# Reshaping a minibinder for a DNA alkylation repair protein

A tryptophan, followed closely by several aspartates, is the landmark of this site on a DNA alkylation repair protein from Bacillota. The rest of the largely helical surface mixes leucines with charged side chains.

Target sequence: MTAYYKILKKQMESHADPLQAKKMAAYMKNHFLFYGIPSPKRKALYKDFLKEEKTKKIVDWELLDQCFEDKHREFQYFACDYLVALAFYIPFEELDRIKAYIQKGNWWDTTDALDQVIGKIGLRDTRIKQAMILWSRSDELWIKRAAIDHQLLYKEKTDTQLLETILLNGLGSNEFFIK

Starting minibinder, 77 residues: SRRRRRRLSRIQRAIIRIAAPAIAPLFNEIADIMDDDDDDDDDDEERAEKEALIHELRHAIVLIAQLAIAQVKELSQ

Backbone model:
């Protein structure tokens, strides 16, 4: 168990708010347990840690695995914020880890954070295009959604023909993107 | 029938050709909000408003994609 996971867990426990936790859980249709730490307060807890980690430029995958195993959703939000902050240093070869985190998070909140990481990899590595075409054929809802949305930050670099291909592949599935 | 499948494939591609250009401007809107998200200048309320707007734009993108797929599946039945 990494040292920072233990530090952050104590900090989150000390900021727990049961009334806020009930509201946050209800917003996510009660799929997850929350401490009750809203986004601004949560991000303030680890702002300096993320700044330090960005200078190291090396992703601590053991820490992230621990965060995705925690029952409280704020840990998955921290893991997503960590990955977004270090996305420039994540090579294409780690894409399967990002996929596993989407599958484990299993909801729109973490999927929509992690598709930004995929997009940042794709700006540096064109192999993302073939991977997203493959993902668009998946029977898994969140994997298809990530494929659709991975270009969201591309602006003029958006490949609309790729997007057409991804959407057409979605027609070959019985799964829908929204519940 | 082969004739019906060819007609549906043409219609399917036409629907997707409309949906993809409709989604791209929504991507750009999200990107603009995120570029304008200067952490040093925004207070907590401004950040929350931007996050809520981004969430609504992502919901719109998914609805457009889902409606395009549903239209094609309905025509196939």
């Amino acid at each position: 168990m990494t040292a920072y996971y233990k530090i952050l867990k104590k900090q989150m426990e000390s900021h727990a708010d049961p009334l806020q936790a009930k509201k946050m859980a209800a917003y996510m249709k009660n799929h997850f347990l929350f401490y009750g730490i809203p986004s601004p307060k949560r991000k303030a807890l680890y702002k300096d840690f993320l700044k330090e980690e960005k200078t190291k430029k090396i992703v601590d995958w053991e820490l992230l695995d621990q965060c995705f195993e925690d029952k409280h959703r704020e840990f998955q939000y921290f893991a997503c914020d960590y990955l977004v902050a270090l996305a420039f240093y994540i090579p294409f070869e780690e894409l399967d880890r990002i996929k596993a985190y989407i599958q484990k998070g299993n909801w729109w909140d973490t999927t929509d954070a992690l598709d930004q990481v995929i997009g940042k990899i794709g700006l540096r590595d064109t192999r993302i295009k073939q991977a997203m075409i493959l993902w668009s054929r998946s029977d898994e809802l969140w994997i298809k959604r990530a494929a659709i949305d991975h270009q969201l930050l591309y602006k003029e670099k958006t490949d609309t023909q790729l997007l057409e291909t991804i959407l057409l592949n979605g027609l070959g599935s019985n799964e829908f993107f929204i519940k | 029938s082969r004739r019906r499948r060819r007609r549906l494939s043409r219609i399917q591609r036409a629907i997707i050709r409309i949906a993809a250009p409709a989604i791209a401007p929504l991507f750009n809107e999200i990107a603009d909000i995120m570029d304008d998200d200067d952490d040093d200048d925004d207070d907590d309320e401004e950040r929350a408003e931007k996050e809520a707007l981004i969430h609504e734009l992502r919901h719109a993108i998914v609805l457009i994609a889902q409606l395009a797929i549903a239209q094609v599946k309905e025509l196939s039945q």

Every structure here, and every gain, loss or tie, is computed rather than measured. Each candidate is made from the best design so far, the incumbent, and compared with it.

## F27I + E51I

F27, in binder helix 2, rests against the target's D149, Q151 and L152. E51, in helix 3, grazes target S39 and K43. Tighter or looser binding after F27I + E51I?

Far looser, by prediction. No reliable pose emerges. Isoleucine branches near the backbone and may fit the ring's place poorly, but either change could be responsible.

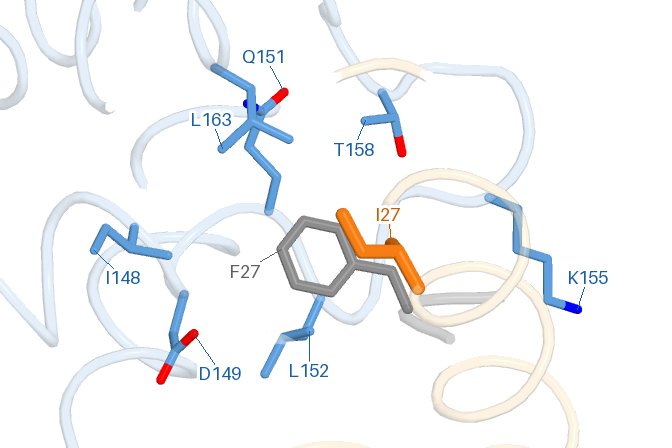
F27I near target D149, Q151 and L152, with the old side chain gray, the new one orange and target residues blue. Here and below, any dashes link polar atoms that lie close in one sampled model; the text goes by what most predictions agree on, which may be fewer bonds.

## I30V + R58K

Binder I30 lies against target L152, while binder R58 forms salt bridges with target D112, D115 and D149. Would I30V + R58K make a stronger or a weaker candidate?

Much weaker, the modelling suggests. The binder cannot be placed with confidence. Both changes are conservative, yet each shortens a side chain at the interface, which may spoil the fit.

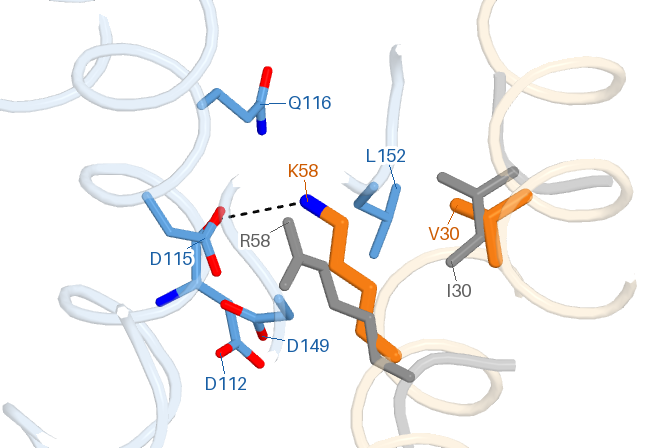
R58K and I30V beside target D112, D115, D149 and L152.

## F27L + I30Y + E51K + R58E

Binder F27 and I30 share target L152, E51 skims target K43, and R58 pairs with the target's aspartates. With F27L + I30Y + E51K + R58E, would binding suffer?

Yes, predicted binding suffers badly. No convincing complex forms. A glutamate facing aspartates could be repelled, though the other changes may contribute.

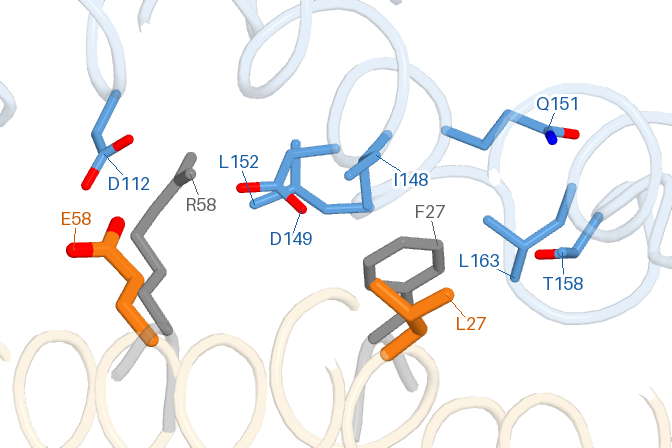
R58E and F27L, laid onto the incumbent's pose, near target D112, D149 and L152.

## A19W + E51S

Binder A19 only brushes target L167, as E51 does target S39 and K43. Does A19W + E51S tighten or loosen binding?

It loosens in the model. Neither new residue keeps a lasting contact. Binder R17 gains a salt bridge to target E164, while binder A20 loses touch with that glutamate. The tryptophan apparently adds bulk without finding a partner.

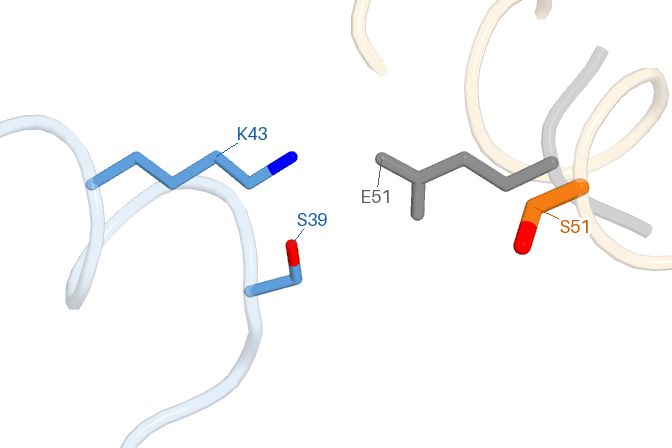
E51S beside target S39 and K43.

## N28T + M34L

In binder helix 2, N28 just reaches target K155 and M34 leans on target L153. Is N28T + M34L a stronger or a weaker prospect?

Stronger, by prediction, and it becomes the incumbent. T28 still grazes K155, and L34 lightly meets target Q116, L152 and L153. Leucine has less flexibility to lose on binding than methionine, but these faint contacts do not really explain the gain.

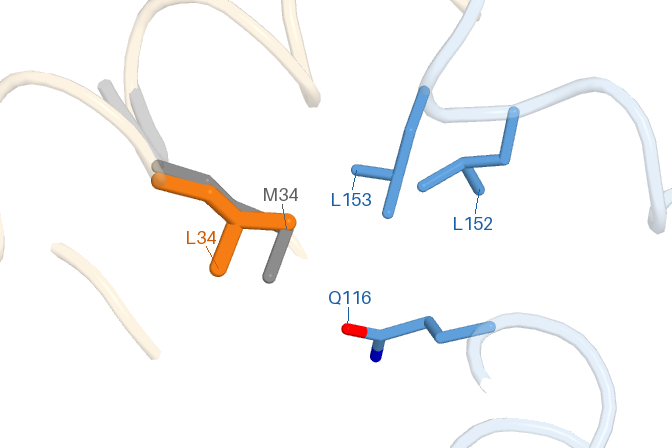
M34L beside target Q116, L152 and L153.

## F27S + A31I

Binder F27 covers target D149, Q151 and L152, and A31 sits against target L153 and K155. Would F27S + A31I harm binding?

Yes, the expected harm is large. The binder finds no dependable position. Serine gives up a broad nonpolar surface and isoleucine may crowd a close approach, so either could be the cause.

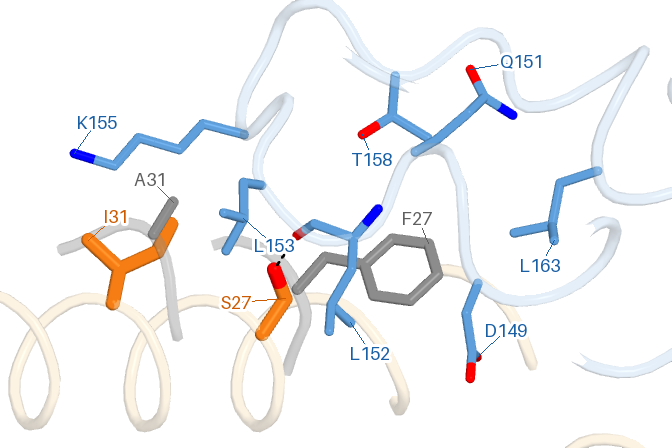
F27S and A31I near target Q151, L152, L153 and K155.

## R5W + R58L

R5, in binder helix 1, has no regular partner on the target. R58 bridges to target D112, D115 and D149 and hydrogen-bonds to the D112 backbone. Tighter or looser after R5W + R58L?

Tighter, as computed, and both changes carry forward. W5 settles on target L168, and L58 fits against target D112, D149 and L152. Binder R4 also gains target L168 and L171, and binder L8 gains L171. The salt bridges are thus dispensable in this pairing. New nonpolar packing may outweigh them, although neither change earns the credit alone.

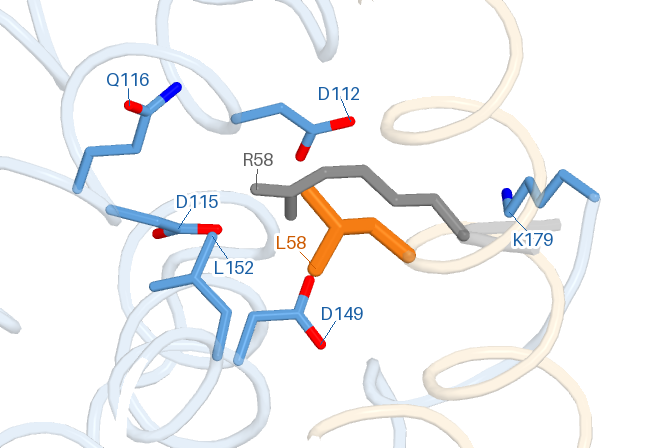
R58L among target D112, D115, D149 and L152.

## R4I + A20K + T28D + D35W

Binder R4 contacts target L168 and L171, and A20 nestles against target L163 and E164. Binder T28 now rests on target K155, which forms a salt bridge with binder D35. Would R4I + A20K + T28D + D35W be stronger or weaker?

Far weaker in the prediction, with no trustworthy pose. Lysine may be too large for the alanine's space, and tryptophan cannot replace a salt bridge, but the causes are entangled.

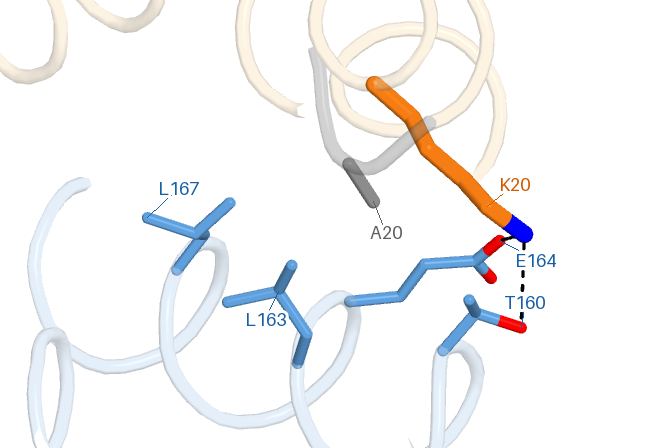
A20K beside target T160, L163, E164 and L167.

## R4I + A31G + V62N + I69V

Binder R4 lies on target L168 and L171, and A31 on target L153 and K155. In binder helix 3, V62 meets target R145, and I69 meets target L167, G170, L171 and F176. Would binding suffer under R4I + A31G + V62N + I69V?

No, predicted binding improves, making this the incumbent. G31 forms a backbone-to-backbone hydrogen bond with target L152. N62 keeps R145 and hydrogen-bonds to target D149, and binder D44 gains a salt bridge to target K47. I4 only skims its leucines, and V69 retains just L171. Together, the new polar contacts may repay the lost packing.

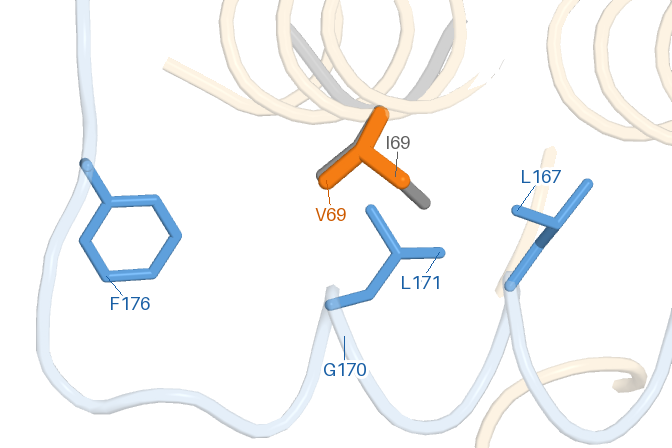
I69V near target L167, G170, L171 and F176.

## G31W + H55K

Binder G31 bonds to the backbone of target L152. Binder H55 sits against target W108, D109 and D112, hydrogen-bonding to the last. Is binding tighter or looser with G31W + H55K?

Much looser, the model indicates, and the binder's placement is uncertain. Tryptophan could force the backbones apart, while lysine, despite a charge that suits aspartates, cannot pack like a histidine ring.

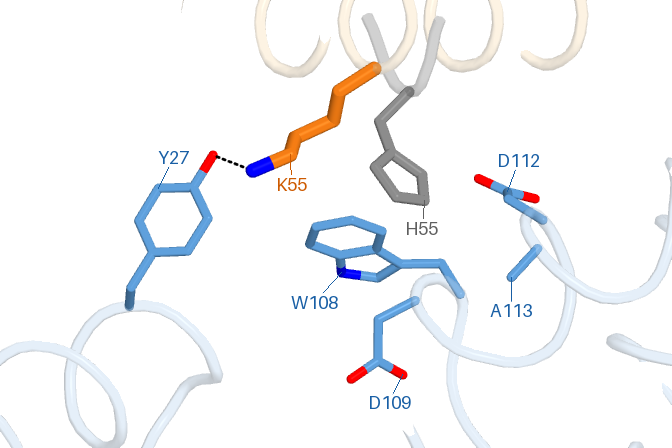
H55K near target Y27, W108, D109 and D112.

## R17T + F27L

Binder R17 grazes target E164, while F27 contacts target D149, Q151, L152 and T158. Does R17T + F27L give a stronger or a weaker candidate?

Neither; it is predicted to be about equivalent, and the incumbent stays. T17 still grazes E164, and L27 trades T158 for target L163. Binder I23 gains target L167 as binder L58 loses L152. Leucine seems to fill much of the ring's role.

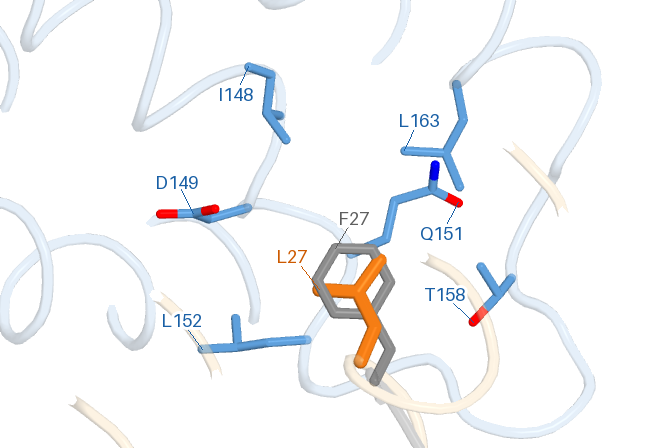
F27L among target D149, Q151, L152, T158 and L163.

## F27L + R47V

Binder F27 occupies its patch around target L152, and binder R47 sits near the target's K47, another positive charge. Would F27L + R47V cost any binding?

No, modelled binding holds roughly steady, and neither change is kept. V47 rests on target K43, and the shifts at binder L27, I23 and L58 recur. This supports leucine as an adequate substitute, while removing the like-charge pair brings no evident benefit here.

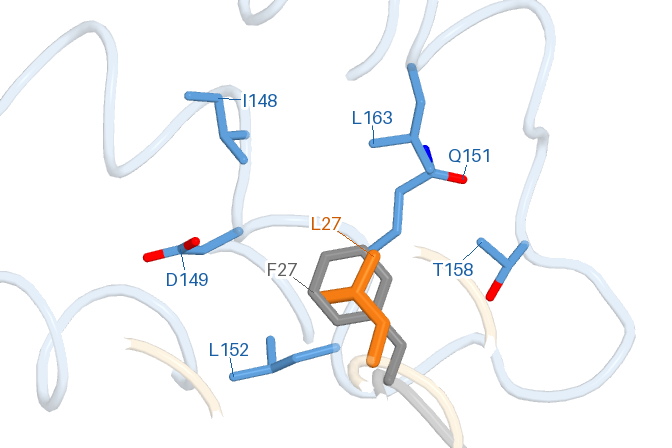
F27L near target I148, L152 and L163.

## R17D + K73E

Binder R17 lightly touches target E164, and binder K73 lies along target L171. Tighter or looser after R17D + K73E?

Far looser, as computed. D17 puts a negative charge near E164, and E73 scarcely reaches L171. Binder W5 and L8 also lose target L168 and L171, respectively. Since threonine is tolerated at 17, repulsion and lost packing are likelier causes than the missing arginine.

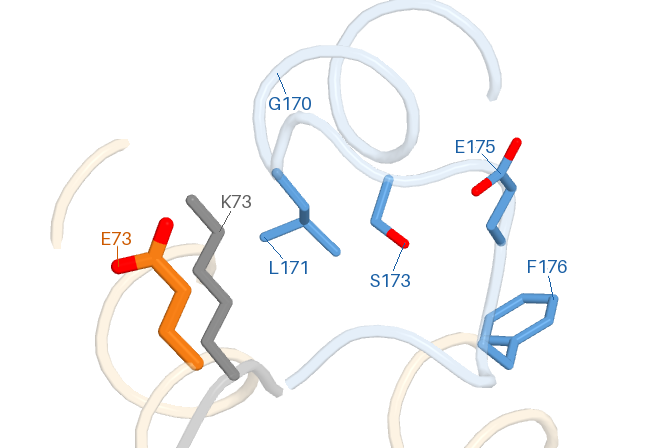
K73E near target L171, S173 and E175.

## S1H + F27Q + A48Y + E51T

Binder S1 brushes target T165, L168 and N169, F27 covers the patch around target L152, and A48 meets target P40. Binder E51 now hydrogen-bonds to target S39 and pairs with K43, though it lies near target D81. Would S1H + F27Q + A48Y + E51T bind more strongly or more weakly?

Much more weakly, by prediction. No credible arrangement emerges. A polar residue at 27 is again a suspect, as are crowding at 48 and the lost salt bridge.

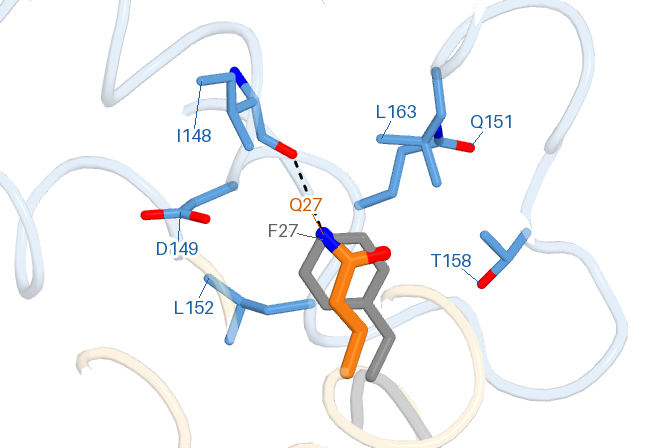
F27Q beside target D149, Q151, L152 and T158.

## L8F + T28L

L8, in a binder loop, rests on target L171, and binder T28 on target K155. If L8F + T28L were made, would binding suffer?

Yes, it is expected to weaken. F8 moves to target L168, L28 touches target K155 and E156, and binder E51 loses its hydrogen bond to target S39. The new contacts may not make up for those surrendered.

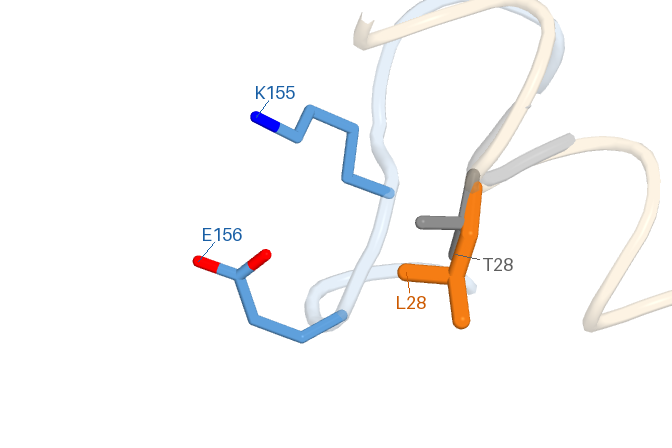
T28L beside target K155 and E156.

## What the target wants from a binder

The best design carries R4I + R5W + N28T + A31G + M34L + R58L + V62N + I69V. It is predicted to bind far better than the start, with a confidently modelled interface.

Final sequence: SRRIWRRLSRIQRAIIRIAAPAIAPLFTEIGDILDDDDDDDDDDEERAEKEALIHELLHAINLIAQLAVAQVKELSQ

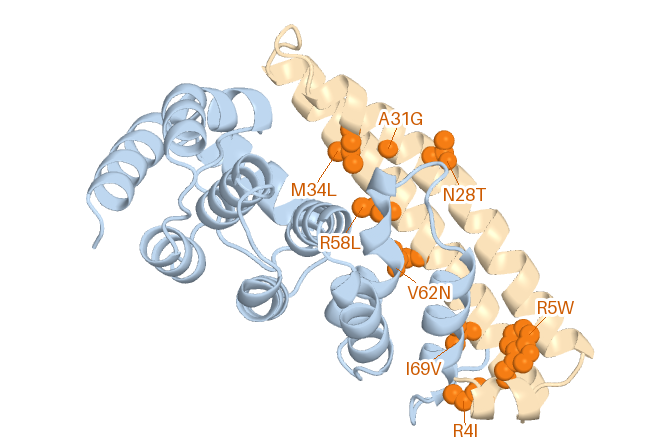
The whole final complex, with the target pale blue, the binder pale orange and side chains that differ from the start as orange spheres.

The predictions favor nonpolar cover for the target's leucines. Binder W5 and I16 cover L168, while L8, V69, V72 and the stalk of K73 cover L171. Binder A20 and I23 meet L163, F27, I30 and L58 surround L152, and L34 meets L153. At binder position 27, leucine appears to serve about as well as phenylalanine.

They also favor well-placed polar contacts: the backbone of a small residue, binder G31, with target L152, binder H55 with target D112, and binder N62 with target D149. Binder acids pair with target lysines, D32 and D35 with K155, D44 with K47, and E51 with K43. The target's aspartates do not appear to demand a positive partner at 58.

The predictions disfavor candidates with polar residues or isoleucine at binder position 27, bulk at 20 or 31, or acids at 17, 58 or 73. Because every change arrives with others, these cautions remain inferences from combinations.